Trp31 of the target, a pyridoxamine 5'-phosphate oxidase N-terminal domain-containing protein from Actinomycetes, puts an aromatic ring between two very different surfaces. One is basic, with Arg20, Lys51, Arg52 and Arg54. The other is a hydrophobic helix carrying Leu101, Val102, Val105 and Phe109.

Target sequence: MGAELDRLAAEKYLVLTTFRKSGVAVPTPVWAARDGDELVVWSARKAGKVKRIRNSGRVELTACDARGKRTHGGTVPGTARLLDDEGSQRARDTIKRKYGLVGHVSMFFSELRGKDRTIGIAVTLEE

The starting minibinder has 85 residues, with an acidic N-terminal loop ahead of two helices: HSEDDEELDEEEEKEEQRREEEHRKLVVPYYERFERIKEKLKEVARMAKASGGGGLGDPEALARLKAALAELLQTMKEMAKLPPQ

Co-folded model of the target and the binder:
């Protein structure tokens, strides 16, 4: 049952689908990395996906290309939660390790604007 | 936070998705350039090790290192001019 976690964690990019209060699905491409038995996602704190997760932790994950235009493999349901400051720092560190030079450069520019502008999201896959 | 907690309306969501898509179009080519730079640096490290000292006494290895670092700095300078996400 960890096969889906293994599969998704190996992908460079995922589409994280969150839901409006109306139930309308909103897919967004994200970076994700494995943290134990979960995946962690890095997001701008004021992003729409963060607001949607505050209302409902229901999410879905699907592997995708770098632009999020094409997906592959099966969609896996999960439950998301927003991380506190310490969890968010761990998520940033975990994602930097996965994405290497690209991750470090990208986060360097992001962190110049303040670490409090971003937040980590932990996703527990169903099954 | 009343406004920070509120769901984006449909127009705000479309605008956010447009900005994010435009940002991805700008940054994905840089991801590819960084991957290529990383591979060049790994090659330089391998060349330096094969030269029997672990140092950069090999003139070809040093020249490639300088070129890769110049490319890295140029790439970072270009990215610094992009709007933030």
């Amino acid at each position: 049952m960890g096969a889906e976690l293994d599969r998704l964690a190996a992908e460079k990019y995922l589409v994280l689908t969150t839901f409006r209060k109306s139930g309308v699905a909103v897919p967004t491409p994200v970076w994700a990395a494995r943290d134990g038995d979960e995946l962690v996602v890095w997001s701008a704190r004021k992003a729409g996906k963060v607001k949607r997760i505050r209302n409902s932790g229901r999410v879905e994950l699907t592997a995708c290309d770098a632009r999020g235009k094409r997906t592959h493999g099966g969609t896996v349901p999960g439950t998301a939660r927003l991380l506190d400051d310490e969890g968010s720092q761990r998520a940033r560190d975990t994602i930097k390790r996965k994405y290497g030079l690209v991750g470090h450069v990208s986060m360097f520019f992001s962190e110049l604007r303040g670490k409090d502008r971003t937040i980590g999201i932990a996703v527990t896959l169903e099954e | 936070h009343s406004e920070d907690d509120e769901e984006l309306d449909e127009e705000e969501e479309k605008e956010e998705q447009r900005r994010e898509e435009e940002h991805r179009k700008l940054v994905v080519p840089y991801y590819e350039r960084f991957e290529r730079i990383k591979e060049k640096l790994k090659e330089v490290a391998r060349m330096a090790k094969a030269s029997g000292g672990g140092g950069l006494g090999d003139p070809e290895a040093l020249a490639r290192l300088k070129a890769a670092l110049a490319e890295l700095l140029q790439t970072m300078k270009e990215m610094a001019k992009l709007p933030p996400q």

All structures and outcomes here are computed, not measured. Each variant is built on, and compared with, the best design so far, called the reference.

## Variant 1: Tyr31

Replacing binder tyrosine 31 with tryptophan seems unfavorable to predicted binding. Both rings, on the first helix, rest against target Trp31 and Val102. The larger indole also reaches Lys12 and Tyr99, but binder Arg24 and Lys25 lose their packing against target Arg67, which may outweigh the gains.

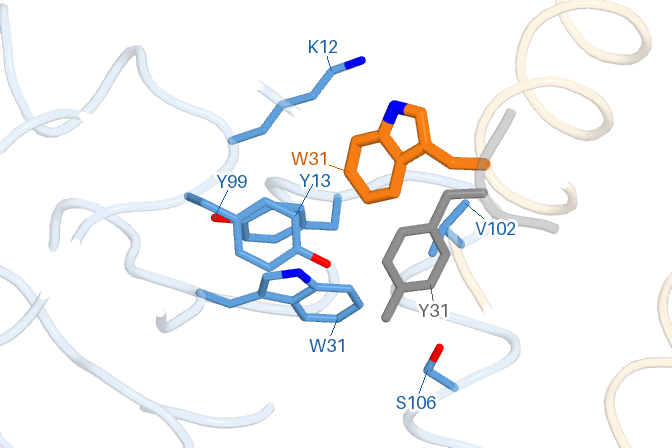
Tyrosine 31 (gray) to tryptophan (orange), with target residues including Lys12, Trp31, Tyr99 and Val102 in blue. In every panel, a dashed line is a polar contact in that particular model; some don't hold up in repeat predictions, and the text doesn't count them.

## Variant 2: Lys38

For lysine 38 to serine, the prediction is improved binding. The lysine, on the first helix, has no consistent partner, whereas serine sits against target Leu101, and binder Met79 gains target Phe109. A small neutral residue plausibly suits this hydrophobic edge better than a long charged one. This becomes the reference.

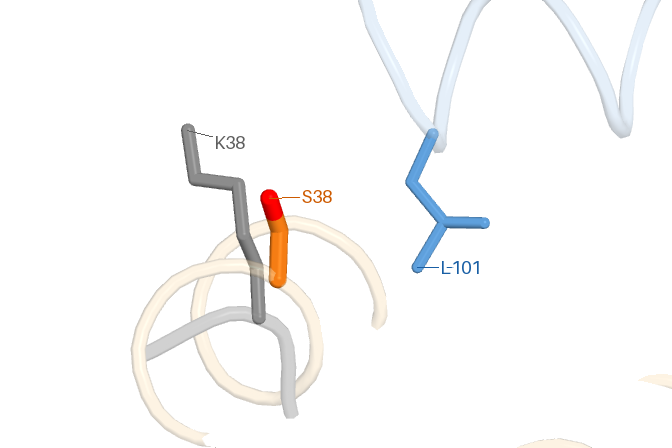
Lysine 38 to serine beside target Leu101.

## Variant 3: Gln17

Modelling suggests that glutamine 17 to valine leaves recognition of the target about the same. Glutamine's hydrogen bond to the backbone of target Pro27 gives way to a glancing contact with Val26, so that bond appears dispensable. The reference keeps glutamine.

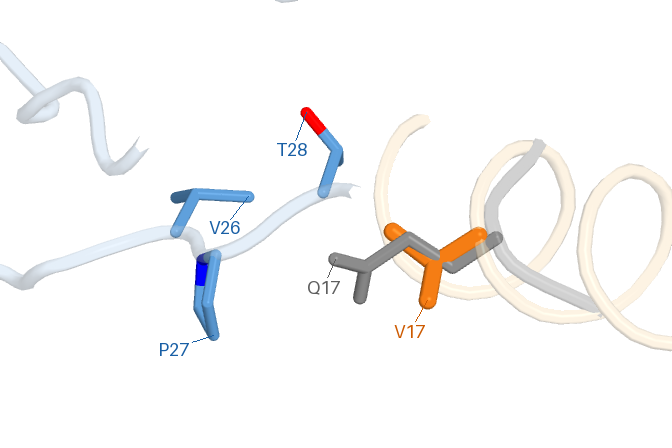
Glutamine 17 to valine near target Val26, Pro27 and Thr28.

## Variant 4: Glu7, Gln17, Ile37

The variant combining glutamate 7 to lysine, glutamine 17 to tryptophan and isoleucine 37 to glutamate is expected to bind far worse. It cannot be placed reliably, leaving only the old contacts as clues. Glu7 pairs with target Arg20, which lysine could repel, and Ile37 lies against target Leu101, a poor neighbor for a charge.

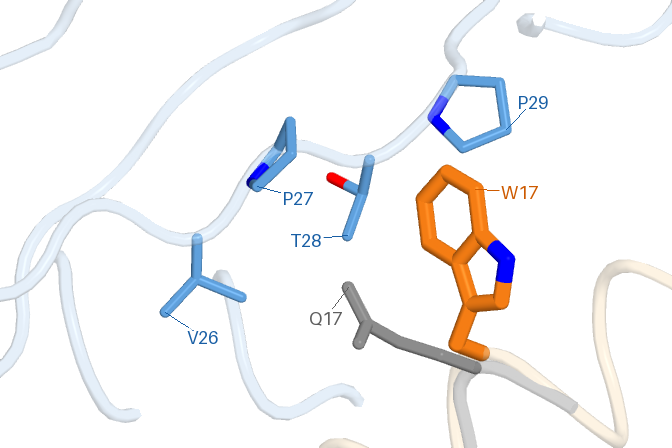
Glutamine 17 to tryptophan with target Val26 through Pro29.

## Variant 5: Leu8

The computed verdict on leucine 8 to tryptophan is sharply reduced binding. This loop leucine nestles against target Gly48 and Lys51 while its backbone hydrogen-bonds to Arg20. Tryptophan keeps only Lys51, and the salt bridges from binder Asp5 and Glu7 disappear. The bulky ring probably dislodges the loop.

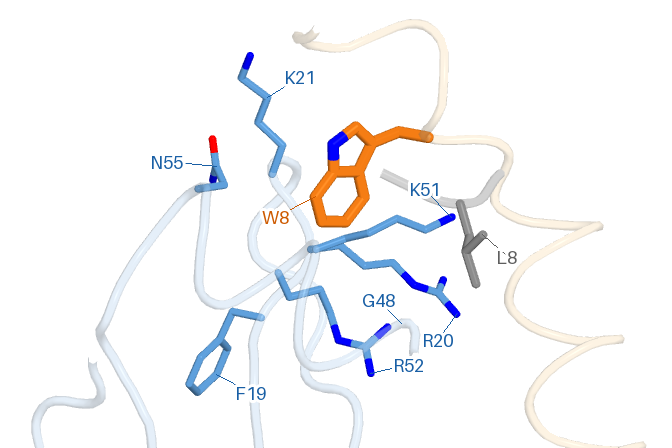
Leucine 8 to tryptophan among target Arg20, Gly48 and Lys51.

## Variant 6: Val28, Ile37, Leu72

With valine 28 to tryptophan, isoleucine 37 to glutamine and leucine 72 to lysine, the predicted interface is far worse than the reference's. No dependable binding mode emerges. Val28 normally meets target Ala66, while Ile37 and Leu72 approach Leu101 from separate helices. Crowding, lost hydrophobic cover or both could be responsible.

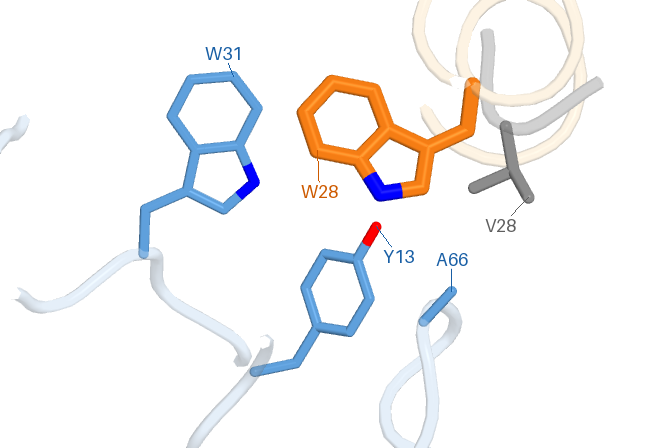
Valine 28 to tryptophan, overlaid on the earlier pose, near target Tyr13, Trp31 and Ala66.

## Variant 7: Asp9, Val28, Tyr31

Together, aspartate 9 to serine, valine 28 to isoleucine and tyrosine 31 to tryptophan seem favorable to modelled binding. Position 9 still only grazes target Arg20. Isoleucine extends from target Ala66 to Arg67, and the indole adds Tyr13 to its contacts with target Trp31 and Val102.

Tryptophan alone fares worse in variant 1, so context may matter, but no single replacement can be credited. All three enter the reference.

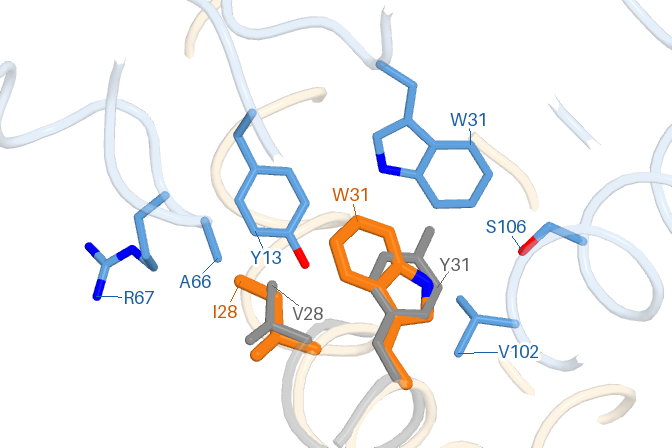
Tyrosine 31 to tryptophan and valine 28 to isoleucine with target Tyr13, Trp31, Ala66, Arg67 and Val102.

## Variant 8: Glu13

The prediction for glutamate 13 to valine is essentially unaltered binding. Valine keeps the contact with target Val26 but gives up salt bridges to Arg20 and Arg52. Such ion pairs may yield little net benefit, since forming them costs favorable interactions with water.

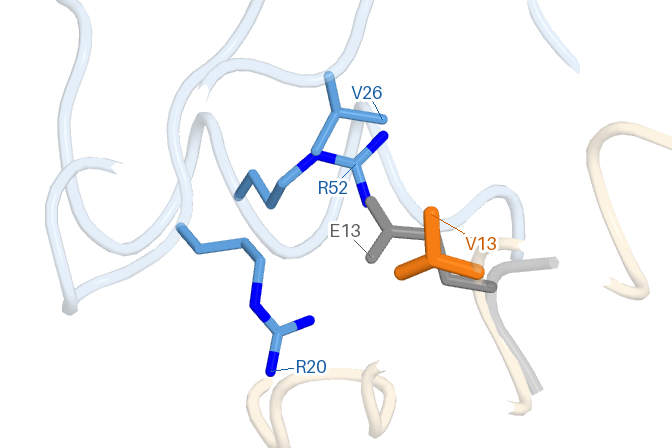
Glutamate 13 to valine beside target Arg20, Val26 and Arg52.

## Variant 9: Glu3, Glu10, Glu16

Modelling suggests that combining glutamate 3 to arginine, glutamate 10 to glycine and glutamate 16 to alanine hinders recognition. Position 3 loses its backbone hydrogen bond with target Lys51, position 10 its faint touch on Arg20, and position 16 its bond to the Gly48 backbone. Less negative charge beside a basic surface is one possible cause, and glycine may also loosen the helix.

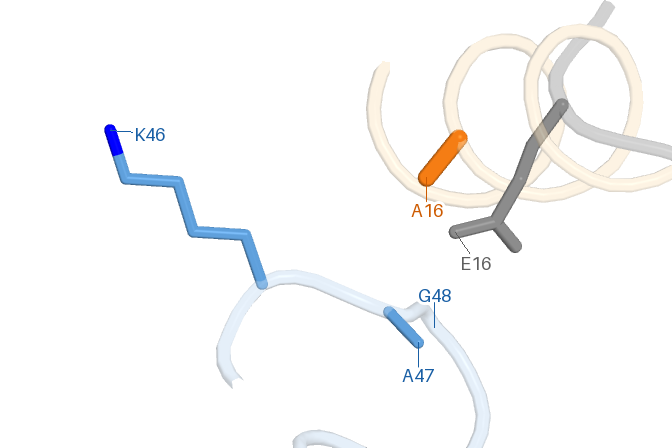
Glutamate 16 to alanine near target Lys46, Ala47 and Gly48.

## Variant 10: Asp4

The aspartate 4 to tyrosine variant is expected to bind about as well as the reference. This loop residue trades a backbone hydrogen bond with target Arg54 for packing against Lys46, apparently an even exchange.

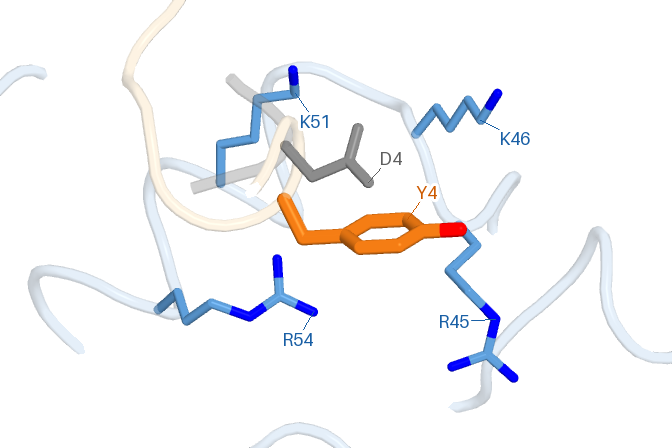
Aspartate 4 to tyrosine with target Lys46, Lys51 and Arg54.

## Variant 11: Asp5

The computed verdict on aspartate 5 to tyrosine is roughly unchanged binding. Aspartate only brushes target Arg54 in this reference, and tyrosine lies against it more fully, to no evident advantage. Neither loop tyrosine is carried forward.

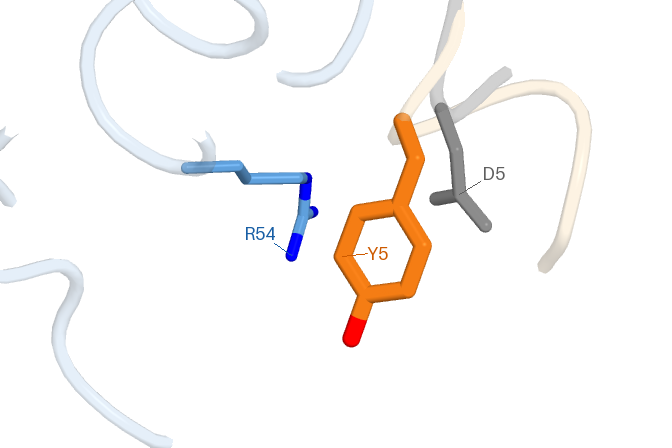
Aspartate 5 to tyrosine beside target Arg54.

## Variant 12: Phe34

With phenylalanine 34 to leucine, the predicted interface is better than the reference's. Both side chains contact target Leu101, Val102 and Val105, but binder Met79 now reaches Val105 too. The smaller leucine may let the second helix settle closer. This becomes the reference.

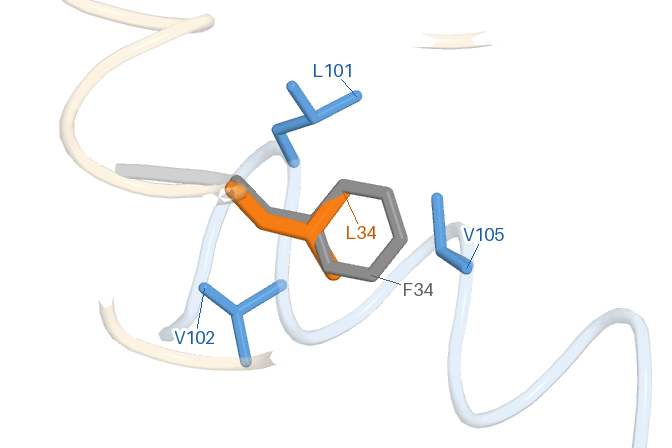
Phenylalanine 34 to leucine against target Leu101, Val102 and Val105.

## Variant 13: Ser9, Leu34, Met76

Combining serine 9 to tyrosine, leucine 34 to tryptophan and methionine 76 to isoleucine seems very unfavorable to predicted binding. The binder's placement becomes uncertain. In the reference, Ser9 is peripheral, while Leu34 and Met76 press on the hydrophobic helix. Overfilling position 34 would agree with variant 12, though that effect is not isolated.

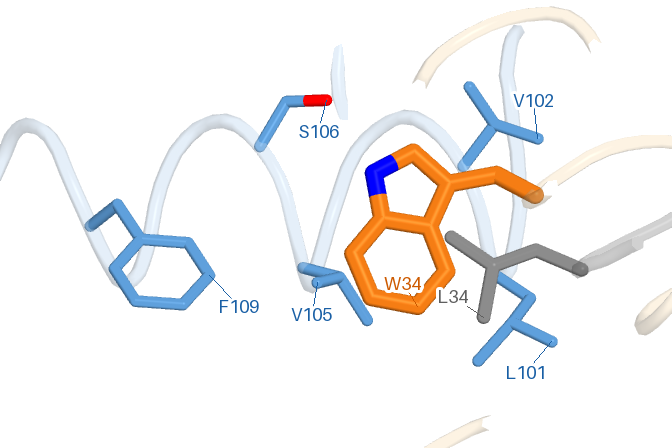
Leucine 34 to tryptophan with target Leu101, Val102, Val105 and Phe109.

## Variant 14: Asp5, Leu8, Lys25

For aspartate 5 to glutamate, leucine 8 to arginine and lysine 25 to tryptophan, the prediction is severely impaired binding. The binder docks differently. Positions 5 and 8 let go of the basic patch, and position 25 moves from target Arg67 to Val15, Pro27, Pro29 and Gly68. Repulsion between the new arginine and target Lys51 may contribute.

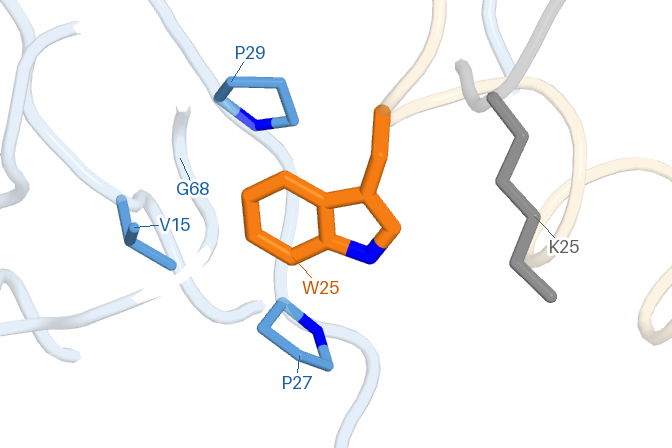
Lysine 25 to tryptophan near target Val15, Pro27, Pro29 and Gly68, with the old binder overlaid on the new pose.

## Variant 15: Ile37, Ser38, Met76

Modelling suggests that isoleucine 37 to valine, serine 38 to alanine and methionine 76 to glutamate together greatly hinder recognition. The binder shifts, and position 37 loses target Leu101 while position 38 keeps it. Methionine spans target Val105, Phe108 and Phe109, but glutamate retains only Phe109. A carboxylate on this greasy surface is a plausible culprit.

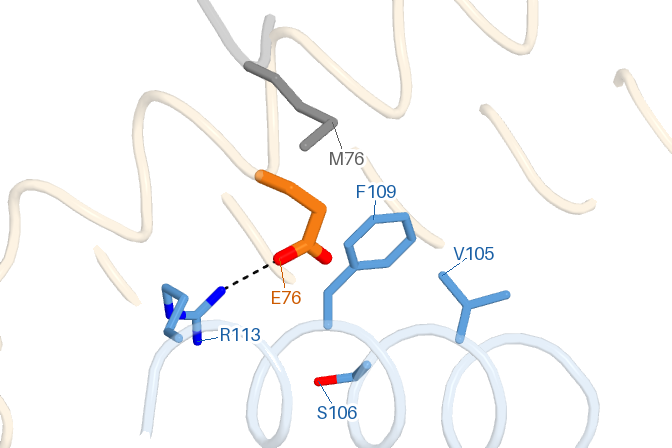
Methionine 76 to glutamate near target Val105 and Phe109, with the old binder overlaid on the new pose.

## Variant 16: Glu6, Ser9, Trp31

The variant with glutamate 6 to tryptophan, serine 9 to tyrosine and tryptophan 31 to threonine is expected to bind far worse. The new loop aromatics find target Lys21 and Lys51, respectively, but the binder shifts and its Asp5 and Glu7 salt bridges break. Threonine hardly reaches target Tyr13 and Val102 and misses Trp31. Either region could account for the drop.

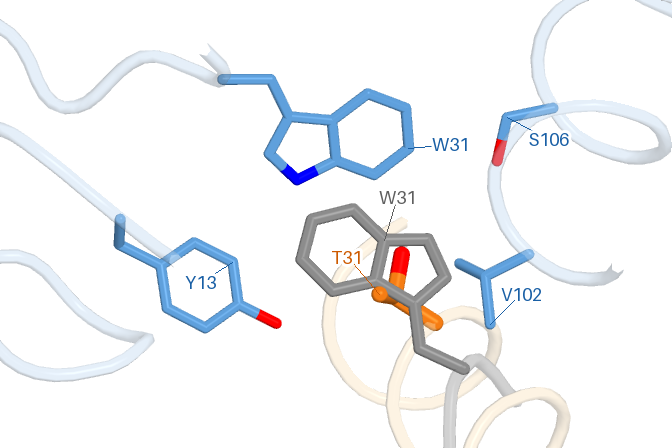
Tryptophan 31 to threonine with target Tyr13, Trp31 and Val102.

## Variant 17: Glu13

The computed verdict on glutamate 13 to aspartate is about unchanged binding. The shorter acid preserves the salt bridges to target Arg20 and Arg52 and loses Val26, a contact that appears expendable.

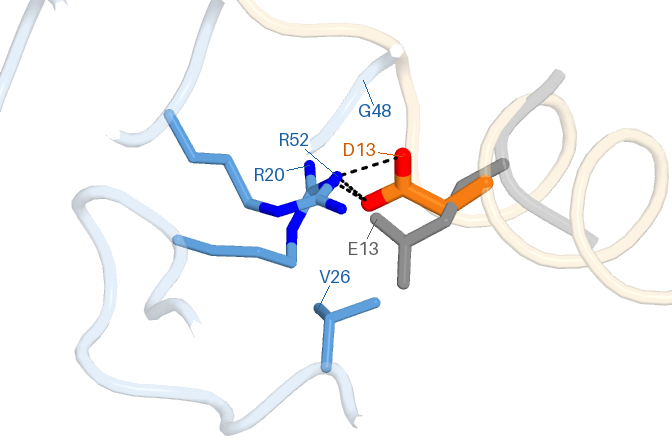
Glutamate 13 to aspartate near target Arg20, Val26 and Arg52.

## Variant 18: Glu13

With glutamate 13 to glutamine, the predicted interface roughly equals the reference's. The neutral amide keeps target Val26 and hydrogen-bonds to Arg20 in place of the salt bridges. Like valine and aspartate, it points to a tolerant position, and glutamate stays.

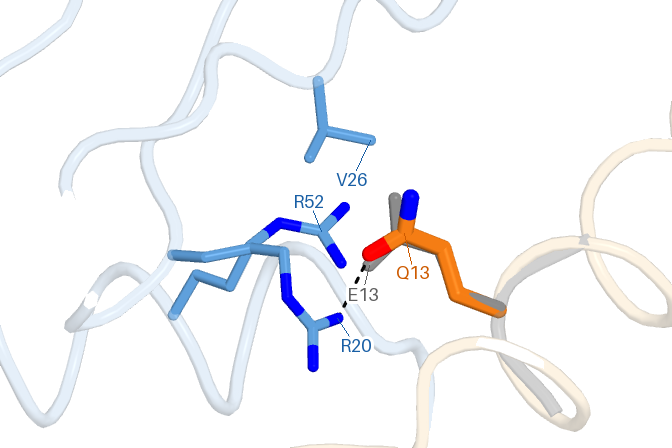
Glutamate 13 to glutamine beside target Arg20, Val26 and Arg52.

## What the target wants

The best design is variant 12, predicted to bind far better than the start. It carries aspartate 9 to serine, valine 28 to isoleucine, tyrosine 31 to tryptophan, phenylalanine 34 to leucine and lysine 38 to serine.

Final sequence: HSEDDEELSEEEEKEEQRREEEHRKLVIPYWERLERISEKLKEVARMAKASGGGGLGDPEALARLKAALAELLQTMKEMAKLPPQ

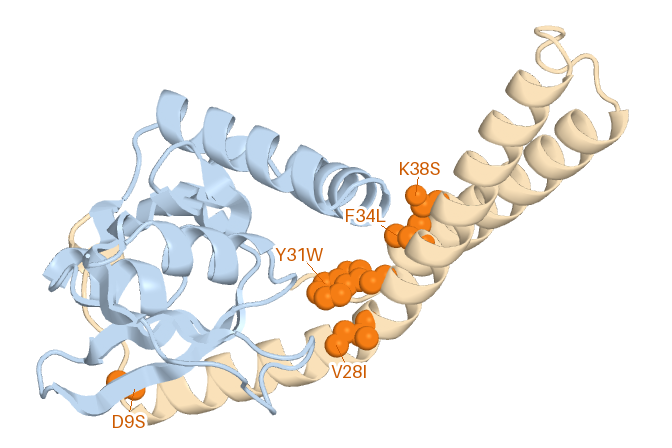
The final complex, with the target pale blue, the binder pale orange and side chains that differ from the start as orange spheres.

Against the target's hydrophobic helix, the predictions favor medium-sized nonpolar side chains: binder Leu34, Ile37, Leu72, Met76 and Met79, with a small Ser38 at the edge. Binder Ile28 and Trp31 cover the surface around target Ala66, Tyr13 and Trp31, although their advantage appears only as a set with Ser9.

At the basic patch, they favor a compact Leu8 amid acidic residues, with Asp5 facing target Arg54, Glu7 facing Arg20 and Glu16 bonding to the Gly48 backbone. Binder positions 4, 5, 13 and 17 tolerate the single replacements tried.

The clearest thing to avoid is a bulky ring at position 8. The combined variants also argue, less directly, against positive charge in the loop, charged or polar residues at 37, 72 and 76, tryptophan at 28 or 34, and a small side chain at 31.